# Minibinder design against a Hamadaea hemerythrin domain-containing protein

The target is a hemerythrin domain-containing protein from Hamadaea.

Target sequence: MTVTDPESWESEEWGGRSIARVLADEHTRLQTLLEDALTATGAVTTGTTETRQIADAFIAAMSRHLSAEEQELYPAARTALDNGDRIVDDEIEADREILRVLADLHKADPDGAEFAALLARADLHLRRHVRTADEDIYPELRRRLDREEQVKLGNRIDIFEEAAPTRPHPNTPSTPPLNKVVDPALGTIDKMRDVLSGRKTRPQDL

Starting minibinder sequence: MKKFKVTFESGDEVQTFELDASDGKAKLDLLLNGGEEIVPVYVPMNPDKSAESLLKDLQTIVKVLDESIKVSVEEIED

Folding the sequences together gives this model.
Amino acid sequence: MTVTDPESWESEEWGGRSIARVLADEHTRLQTLLEDALTATGAVTTGTTETRQIADAFIAAMSRHLSAEEQELYPAARTALDNGDRIVDDEIEADREILRVLADLHKADPDGAEFAALLARADLHLRRHVRTADEDIYPELRRRLDREEQVKLGNRIDIFEEAAPTRPHPNTPSTPPLNKVVDPALGTIDKMRDVLSGRKTRPQDL
Amino acid sequence: MKKFKVTFESGDEVQTFELDASDGKAKLDLLLNGGEEIVPVYVPMNPDKSAESLLKDLQTIVKVLDESIKVSVEEIED
């Protein structure tokens, strides 16, 4: 193993975190946020406005996460991994299912029967997404890419995140407007739904 | 108070729950994928809930989770 001490190449001296570290940290944050939304849905004392706000925060963060993966992770995985095209094509199809759930969740009434079920469905999808990344993608990237390439890709993700952060860091001077973060995520959902709708030019043999 | 027997069927698997009409949400833990996944299901309830309304809500829920699941509702006599 070329990396036996994570501090030796993930330090500031190496120019940032690896792509696997960046994305795994995002997965942890996404899972926490979704857990908060699920808890709020079941809690007697949590109002529907608060539940909606937490769910919308998750929708925005998850949409942005998937967009960053499509921009930076997937092209690298296609090139670096054995069967990279197949692996990435499978993940893109799974991502389309996640986006469909997010779109439905965005429209669903927090008081309705469907809302909690959509959150639970999103949770099942996210768990599968994280498991596939941790077991099938990140280990191969660590083996196939040298350290510099892994950090370069991680920095590209970090730049994307800083352009549209979900909340300001206390010691960071830049503070983008909140609507910028939410609006791009919602626009991403709409664009993906338009692409799926464009499939109506295919023969209806589905 | 009204009580309901709710049955979920998927292939050879059958799961049965008893729910009371109440204000708020009823919770049940539905097993999916051969018992590998436990999914909390929350159903809107009120004291005047009918079996027909409950069935409609549960059908909406299972359509989201797994379209192959069949659901039935029976009001229980006291």

All structures here are computed rather than measured, so every effect on binding is a prediction.

## Design 1

The starting binder receives P40R, Y42F and L58A. Its Tyr42, on strand 4, rests against target Gly42 and Ala116, while Pro40 and helix residue Leu58 make no lasting contact.

The design far outperforms the start in silico, and all three mutations are carried forward. Arg40 forms a salt bridge with target Glu35, Phe42 adds target Thr41 to its neighbors, and Ala58 stays off the interface. The charge pair plausibly helps, but no mutation is tested alone.

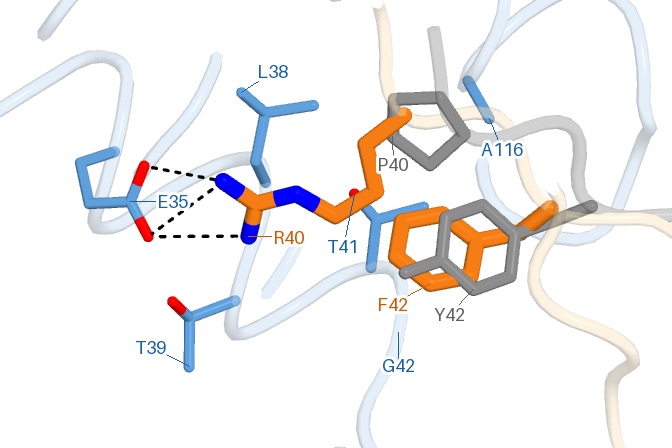
Y42F and P40R near target Glu35, Thr41, Gly42 and Ala116, with old side chains gray, new ones orange and target residues blue. Each close-up shows one of several predicted models, with close polar atoms joined by dashes; the text follows the consensus of the predictions, so the two can differ.

## Design 2

R40M, P44W and D57M alter the binder's Arg40, paired with target Glu35, and its Pro44 and Asp57, both touching target Ala113.

This variant ranks far lower than design 1 and has no reliable docked structure. Methionine cannot keep the salt bridge, and tryptophan may be too bulky near Ala113.

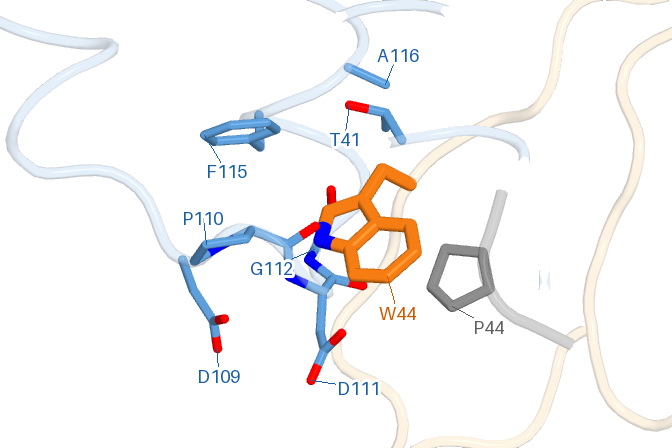
P44W overlaid on the earlier pose, near target Asp111, Gly112 and Ala116.

## Design 3

F42V shrinks the binder ring lying on target Thr41, Gly42 and Ala116. D57A and L65Q change helix residues that touch target Ala113 and target Ala120 and Arg121, respectively.

Predicted binding is sharply reduced, and the binder's placement becomes uncertain. Valine may cover the shallow patch poorly, while glutamine removes a nonpolar contact.

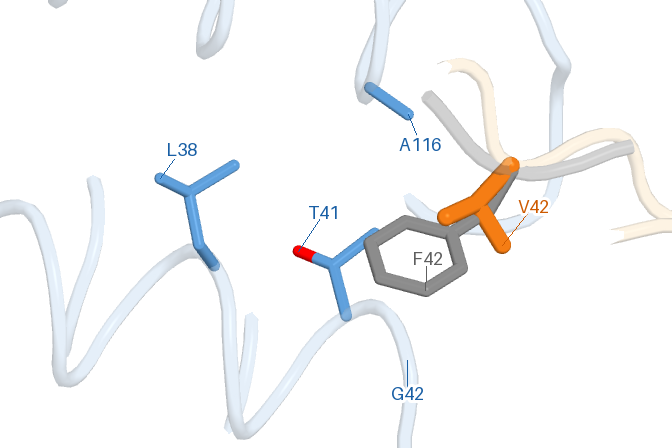
F42V overlaid on the earlier pose, facing target Leu38, Thr41, Gly42 and Ala116.

## Design 4

The mutations are G34V, E37D and P44N. Binder Gly34 is a loop residue with no stable contact, and Pro44 touches target Ala113. Glu37 lies on target Leu124 and, in design 1, forms salt bridges with target Arg127 and Arg131.

The set is predicted to destabilize the complex greatly, and no dependable pose emerges. Aspartate keeps the charge but is one carbon shorter, perhaps too short for that arginine pair.

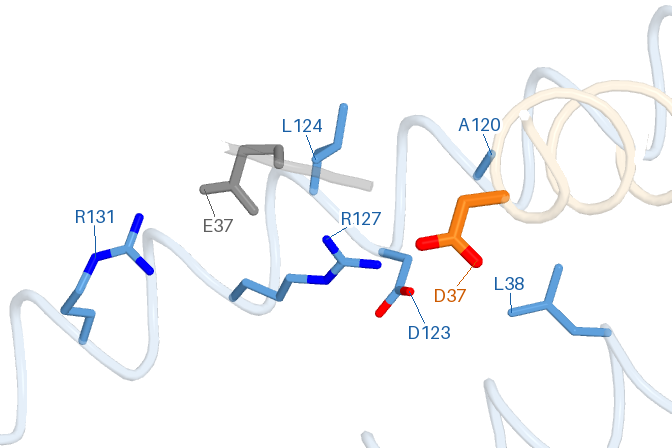
E37D overlaid on the earlier pose, near target Leu124, Arg127 and Arg131.

## Design 5

L32F enlarges a binder residue that grazes target Leu124, and E37Q neutralizes the partner of target Arg127 and Arg131. V64A trims a helix residue touching target Ala117, Leu118 and Arg121.

By the score, the result is far inferior to design 1. Its binding mode is unresolved, though losing both charge and nonpolar surface could account for the drop.

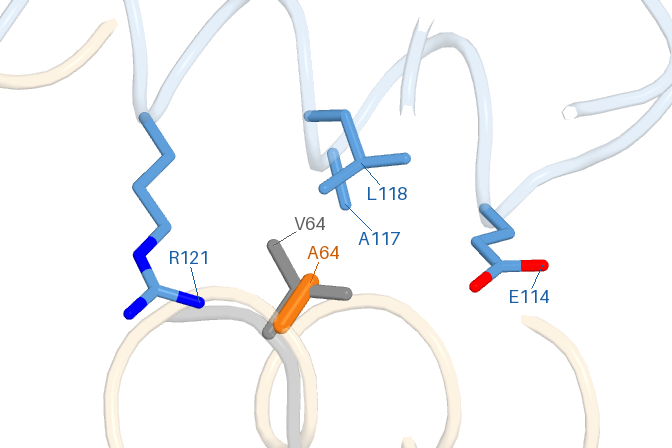
V64A beside target Glu114, Ala117, Leu118 and Arg121.

## Design 6

D29L changes a binder strand 3 residue with no persistent contact. With it come E37D, at the salt bridges to target Arg127 and Arg131, and P44N, beside target Ala113.

The design underperforms heavily in silico, without a trustworthy pose. Suspicion falls on the two mutations shared with design 4, although neither design separates them.

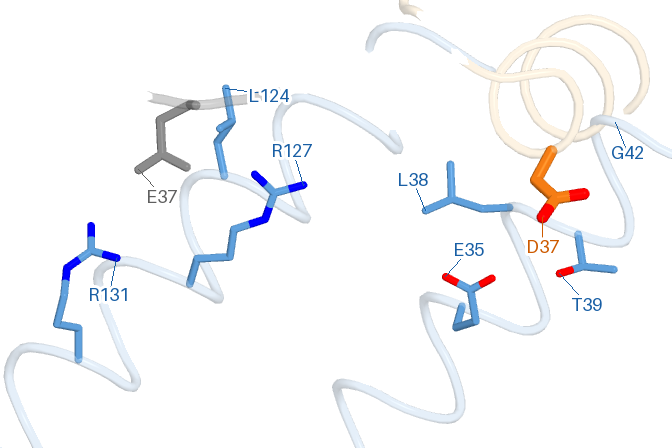
E37D overlaid on the earlier pose, with target Glu35, Leu124, Arg127 and Arg131.

## Design 7

E37N and R40K alter the binder's salt bridges to target Arg127, Arg131 and Glu35. V64R puts a long, charged side chain where valine meets target Ala117, Leu118 and Arg121.

The variant ranks well below the best design so far. Lys40 keeps the Glu35 pairing and Arg64 gains bridges to target Asp104 and Glu114, but Asn37 retains only target Leu124. The new charge pairs apparently do not make up for the lost ones and for Val64's fit against Arg121.

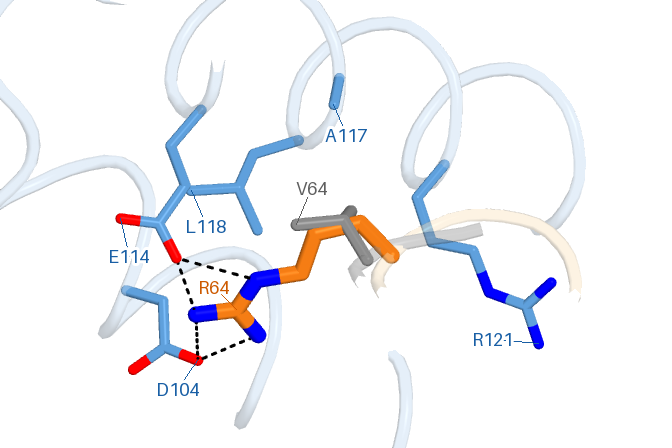
V64R among target Asp104, Glu114, Ala117, Leu118 and Arg121.

## Design 8

E37L makes the binder's partner for target Arg127 and Arg131 nonpolar. V64L and L65M lengthen the helix residues that together cover target Ala117, Leu118, Ala120 and Arg121.

Predicted binding is greatly reduced, with no convincing placement of the binder. Leucine cannot pair with arginine, a likely cost, and the helix may also resist extra bulk.

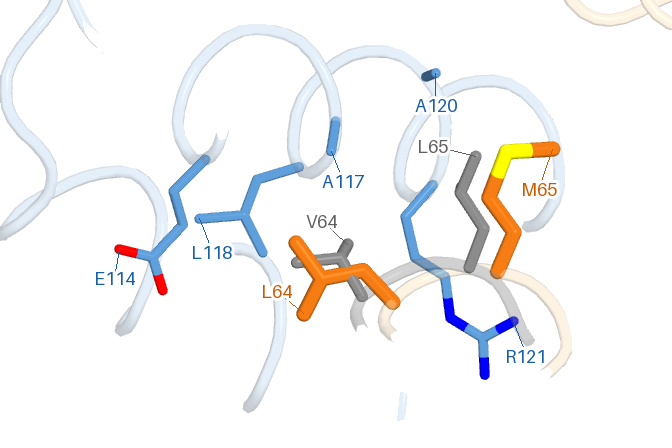
V64L and L65M facing target Ala117, Leu118, Ala120 and Arg121.

## Design 9

E37D, F42K and L65Q change three binder contacts: Glu37 with target Leu124, Arg127 and Arg131, Phe42 with target Thr41, Gly42 and Ala116, and Leu65 with target Ala120 and Arg121.

A large destabilization of the complex is predicted. Asp37 pairs with target Arg128 instead, Lys42 only skims the surface, and Gln65 hydrogen-bonds to target Arg121 and the Ala117 backbone. These polar contacts seem a poor exchange for the original bridges and nonpolar packing.

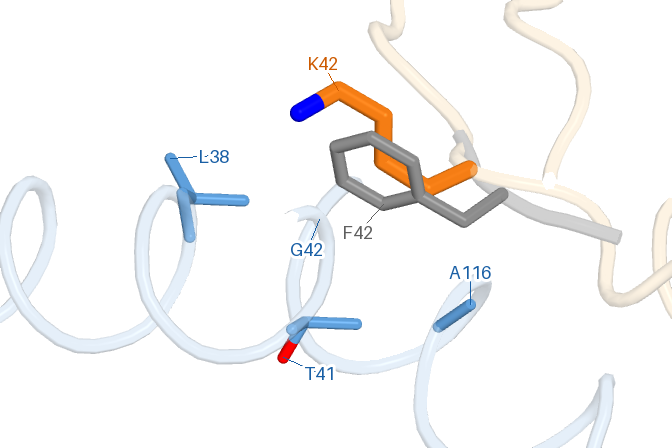
F42K near target Leu38, Thr41, Gly42 and Ala116.

## Design 10

R40P and F42Y restore the binder's starting residues, replacing the partner of target Glu35 and the ring on target Thr41, Gly42 and Ala116. P44N replaces the proline against target Ala113.

Predicted binding is essentially unchanged, and design 1 remains the best design so far. Pro40 merely brushes the target, Tyr42 covers target Thr41 and Gly42, and Asn44 hydrogen-bonds to target Asp111, including its backbone. Those bonds may offset the lost salt bridge. Asn44 is tolerated here, which points toward E37D as the liability in designs 4 and 6.

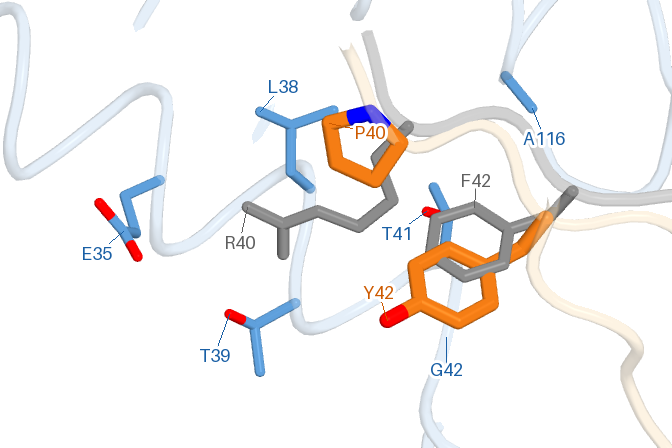
F42Y and R40P near target Glu35, Leu38, Thr41, Gly42 and Ala116.

## Design 11

K25W replaces a binder strand 3 lysine that hydrogen-bonds to the target's Thr41 backbone and touches its Gly42. E37P removes the partner of target Arg127 and Arg131, and P44D adds an acid beside target Ala113.

This combination is much inferior by the score and cannot be docked with confidence. Proline may distort the strand as well as erase the bridges, and Asp44 could repel target Asp111.

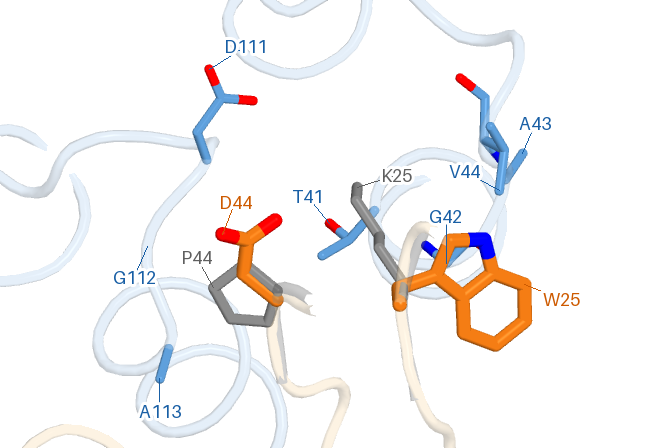
K25W and P44D overlaid on the earlier pose, near target Thr41, Gly42, Asp111 and Ala113.

## Design 12

V39L and V64F enlarge binder valines that contact target Ala120 and Leu124, and target Ala117, Leu118 and Arg121, respectively. F42Y adds a hydroxyl to the ring over target Thr41, Gly42 and Ala116.

The design ranks far beneath design 1. Leu39 keeps its neighbors, but Phe64 moves to target Arg121 and Leu124, and Tyr42 to target Leu38. Binder Glu37 trades target Arg127 for Arg128, and Arg40 gains target Asp123. Since design 10 tolerates Tyr42, the added bulk probably shifts the binder.

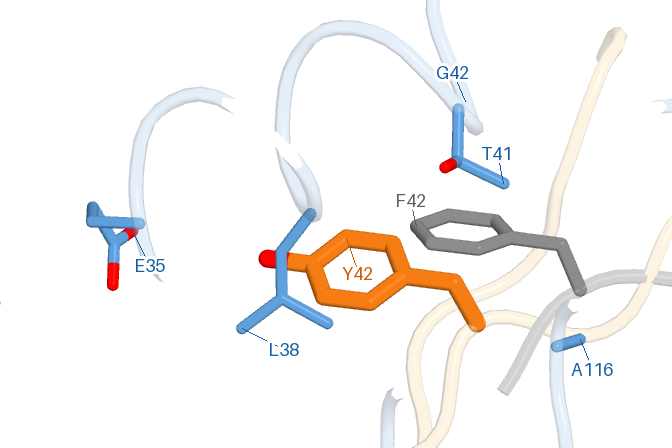
F42Y beside target Glu35, Leu38, Thr41, Gly42 and Ala116.

## Design 13

R40L removes the binder's bridge to target Glu35, P44L changes a contact with target Ala113, and I61V shortens a helix residue on target Ala113 and Ala117.

In silico, the variant underperforms by a wide margin and its pose is uncertain. It may suffer from dropping the bridge without Asn44's hydrogen bonds, or from looser helix packing.

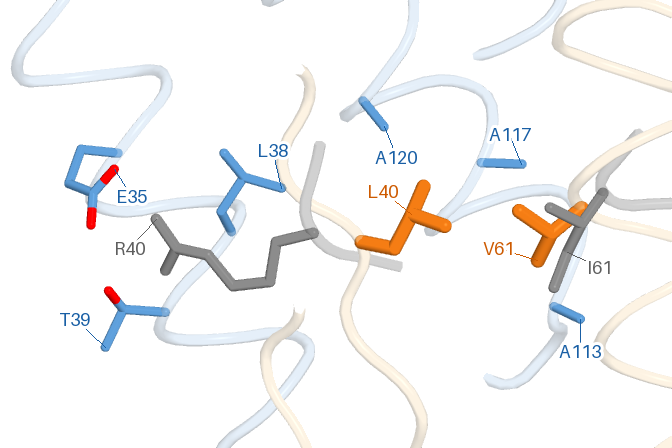
I61V and R40L near target Glu35, Leu38, Ala113 and Ala117.

## Design 14

I38T changes a binder strand 4 residue whose backbone hydrogen-bonds to target Arg127. F42Y alters the ring on target Thr41, Gly42 and Ala116, and P44N the residue against target Ala113.

Predicted binding is improved over design 1, and all three mutations are carried forward. Thr38 keeps the backbone bond, Tyr42 lies on target Thr41 and Gly42, and Asn44 bonds to target Asp111. Binder Val41 gains target Ala116, and Thr60 takes over target Ala113 from Ile61.

Only Thr38 and Arg40 distinguish this from design 10, so holding both Glu35 and Asp111 may be the advantage. The contacts reveal no specific benefit from threonine.

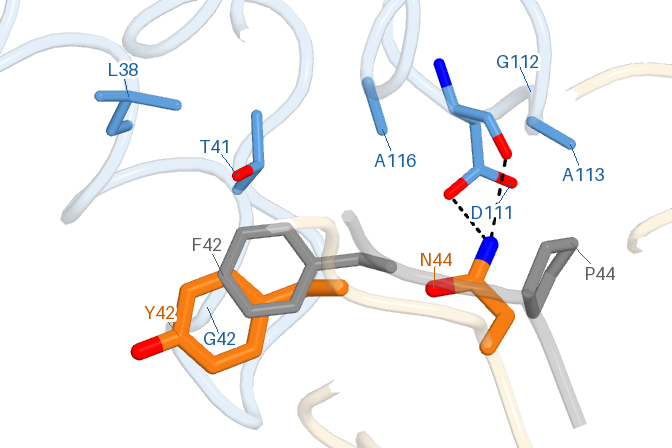
F42Y and P44N near target Thr41, Gly42, Asp111 and Ala113.

## Design 15

V39I enlarges the binder valine on target Ala120 and Leu124. On the helix, D57K reverses a charge beside target Ala113, and T60Y puts a ring where threonine meets target Ala113 and Glu114.

The result ranks much lower than design 14, with no credible pose. All three side chains grow, so crowding is a possible cause.

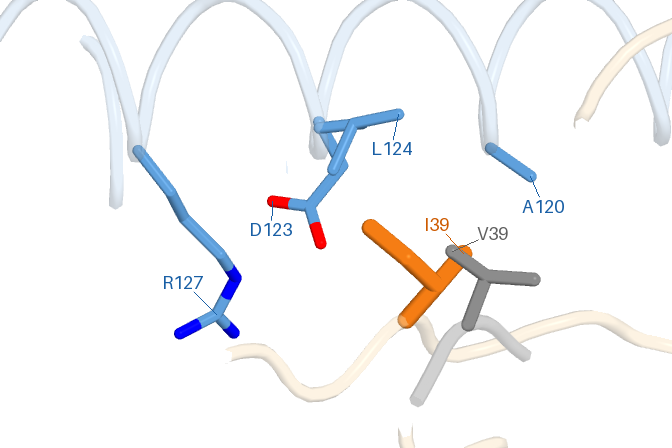
V39I facing target Ala120, Asp123, Leu124 and Arg127.

## Design 16

E37D shortens the binder's link to target Arg127 and Arg131, R40Y replaces its link to target Glu35, and D57G removes a side chain touching target Ala113.

These mutations are predicted to destabilize the complex severely. Asp37 switches to target Arg128, as in design 9, while Tyr40 and Gly57 make only glancing contact. Losing the original bridges is a likely cause, and glycine may also weaken the helix.

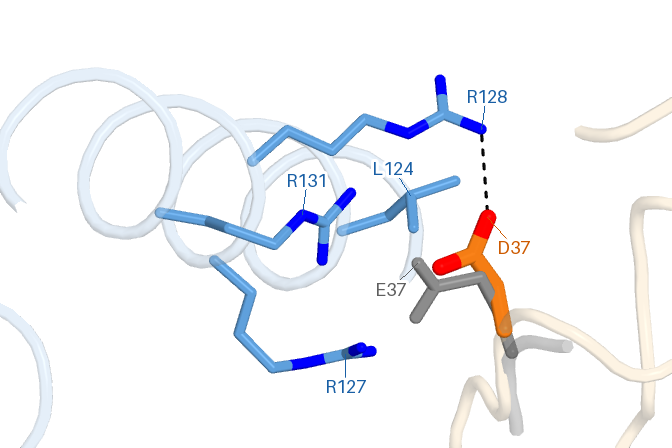
E37D near target Leu124, Arg127, Arg128 and Arg131.

## Design 17

K25Y replaces the binder lysine that now runs along target Thr41 to Val44 and bonds to the Thr41 backbone. N44K changes the hydrogen-bond partner of target Asp111, and L65V shortens the contact with target Ala120 and Arg121.

The design is far inferior by the score to the best design so far. Lys44 forms a salt bridge with Asp111, but Tyr25 touches only target Gly42, and Val65 has just a backbone bond to Arg121. Binder Glu37 again swaps target Arg127 for Arg128, suggesting that the lost packing lets the binder slip.

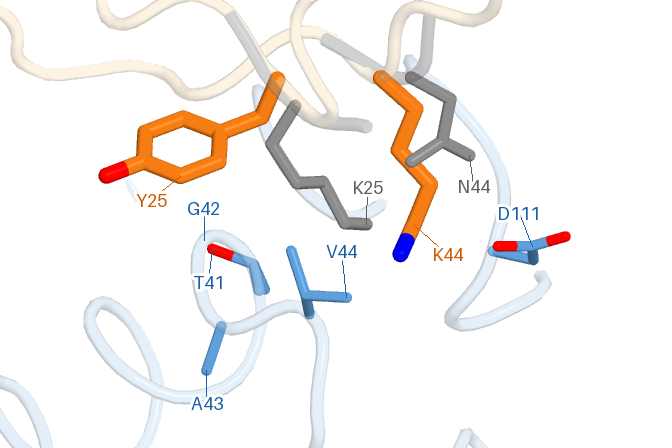
K25Y and N44K near target Thr41, Gly42, Ala43, Val44 and Asp111.

## Design 18

K25R changes the binder residue spanning target Thr41 to Val44, L32R charges one that grazes target Leu124, and V41A trims one resting on target Ala116 and Ala117.

Predicted binding is reduced substantially, and the docking is unreliable. Ala41 may leave a gap, and Arg32 could be repelled by the target's arginines near Leu124.

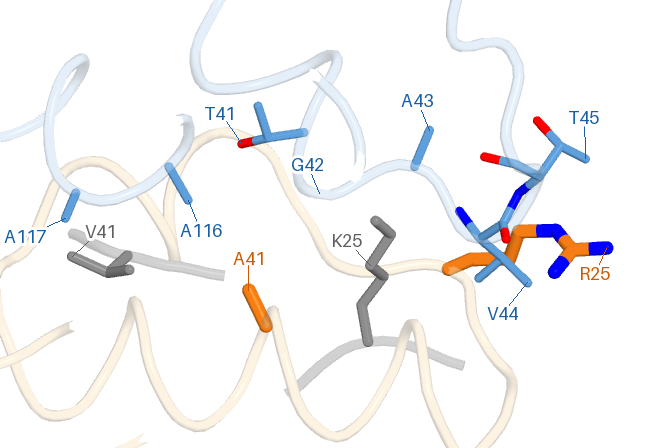
K25R and V41A overlaid on the earlier pose, near target Thr41, Gly42, Ala116 and Ala117.

## The final design and what the target favors

Design 14 is the best overall. It far outperforms the start in silico, has a confidently modeled interface, and differs by I38T, P40R, P44N and L58A.

Final sequence: MKKFKVTFESGDEVQTFELDASDGKAKLDLLLNGGEETVRVYVNMNPDKSAESLLKDAQTIVKVLDESIKVSVEEIED

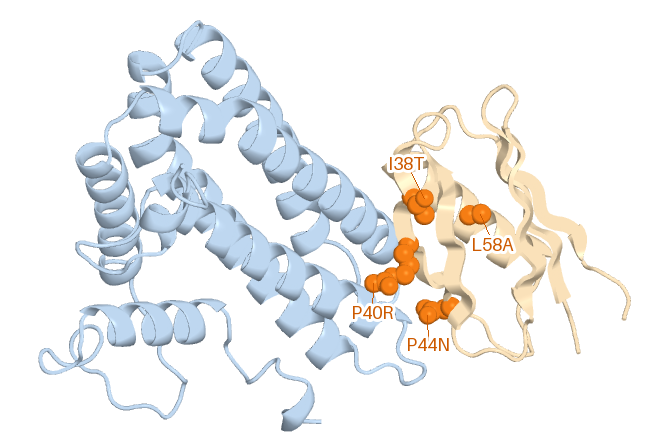
The final complex, with the target pale blue, the binder pale orange and side chains that differ from the start as orange spheres.

Because mutations always come in groups, each positional preference is an inference. The most consistent is for glutamate at binder position 37, reaching target Arg127 and Arg131, next to a backbone bond from position 38 to Arg127. Every design replacing Glu37 ranks far lower, even with aspartate.

Across the target's Ala113 to Leu124 stretch, the predictions favor moderate nonpolar side chains: binder Val39, Val41, Ile61, Val64 and Leu65, with Asp57 and Thr60 beside target Ala113. They also favor phenylalanine or tyrosine at binder position 42, over target Thr41 and Gly42. At the edges, the preferred binder residues are Lys25 along target Thr41 to Val44, Arg40 facing target Glu35, and Asn44 facing target Asp111.

The predictions argue against resizing the nonpolar contacts, removing the ring, or giving up packing for extra polar bonds. A new salt bridge is not enough in itself: every design that pairs with target Arg128 in place of Arg127 ranks far lower.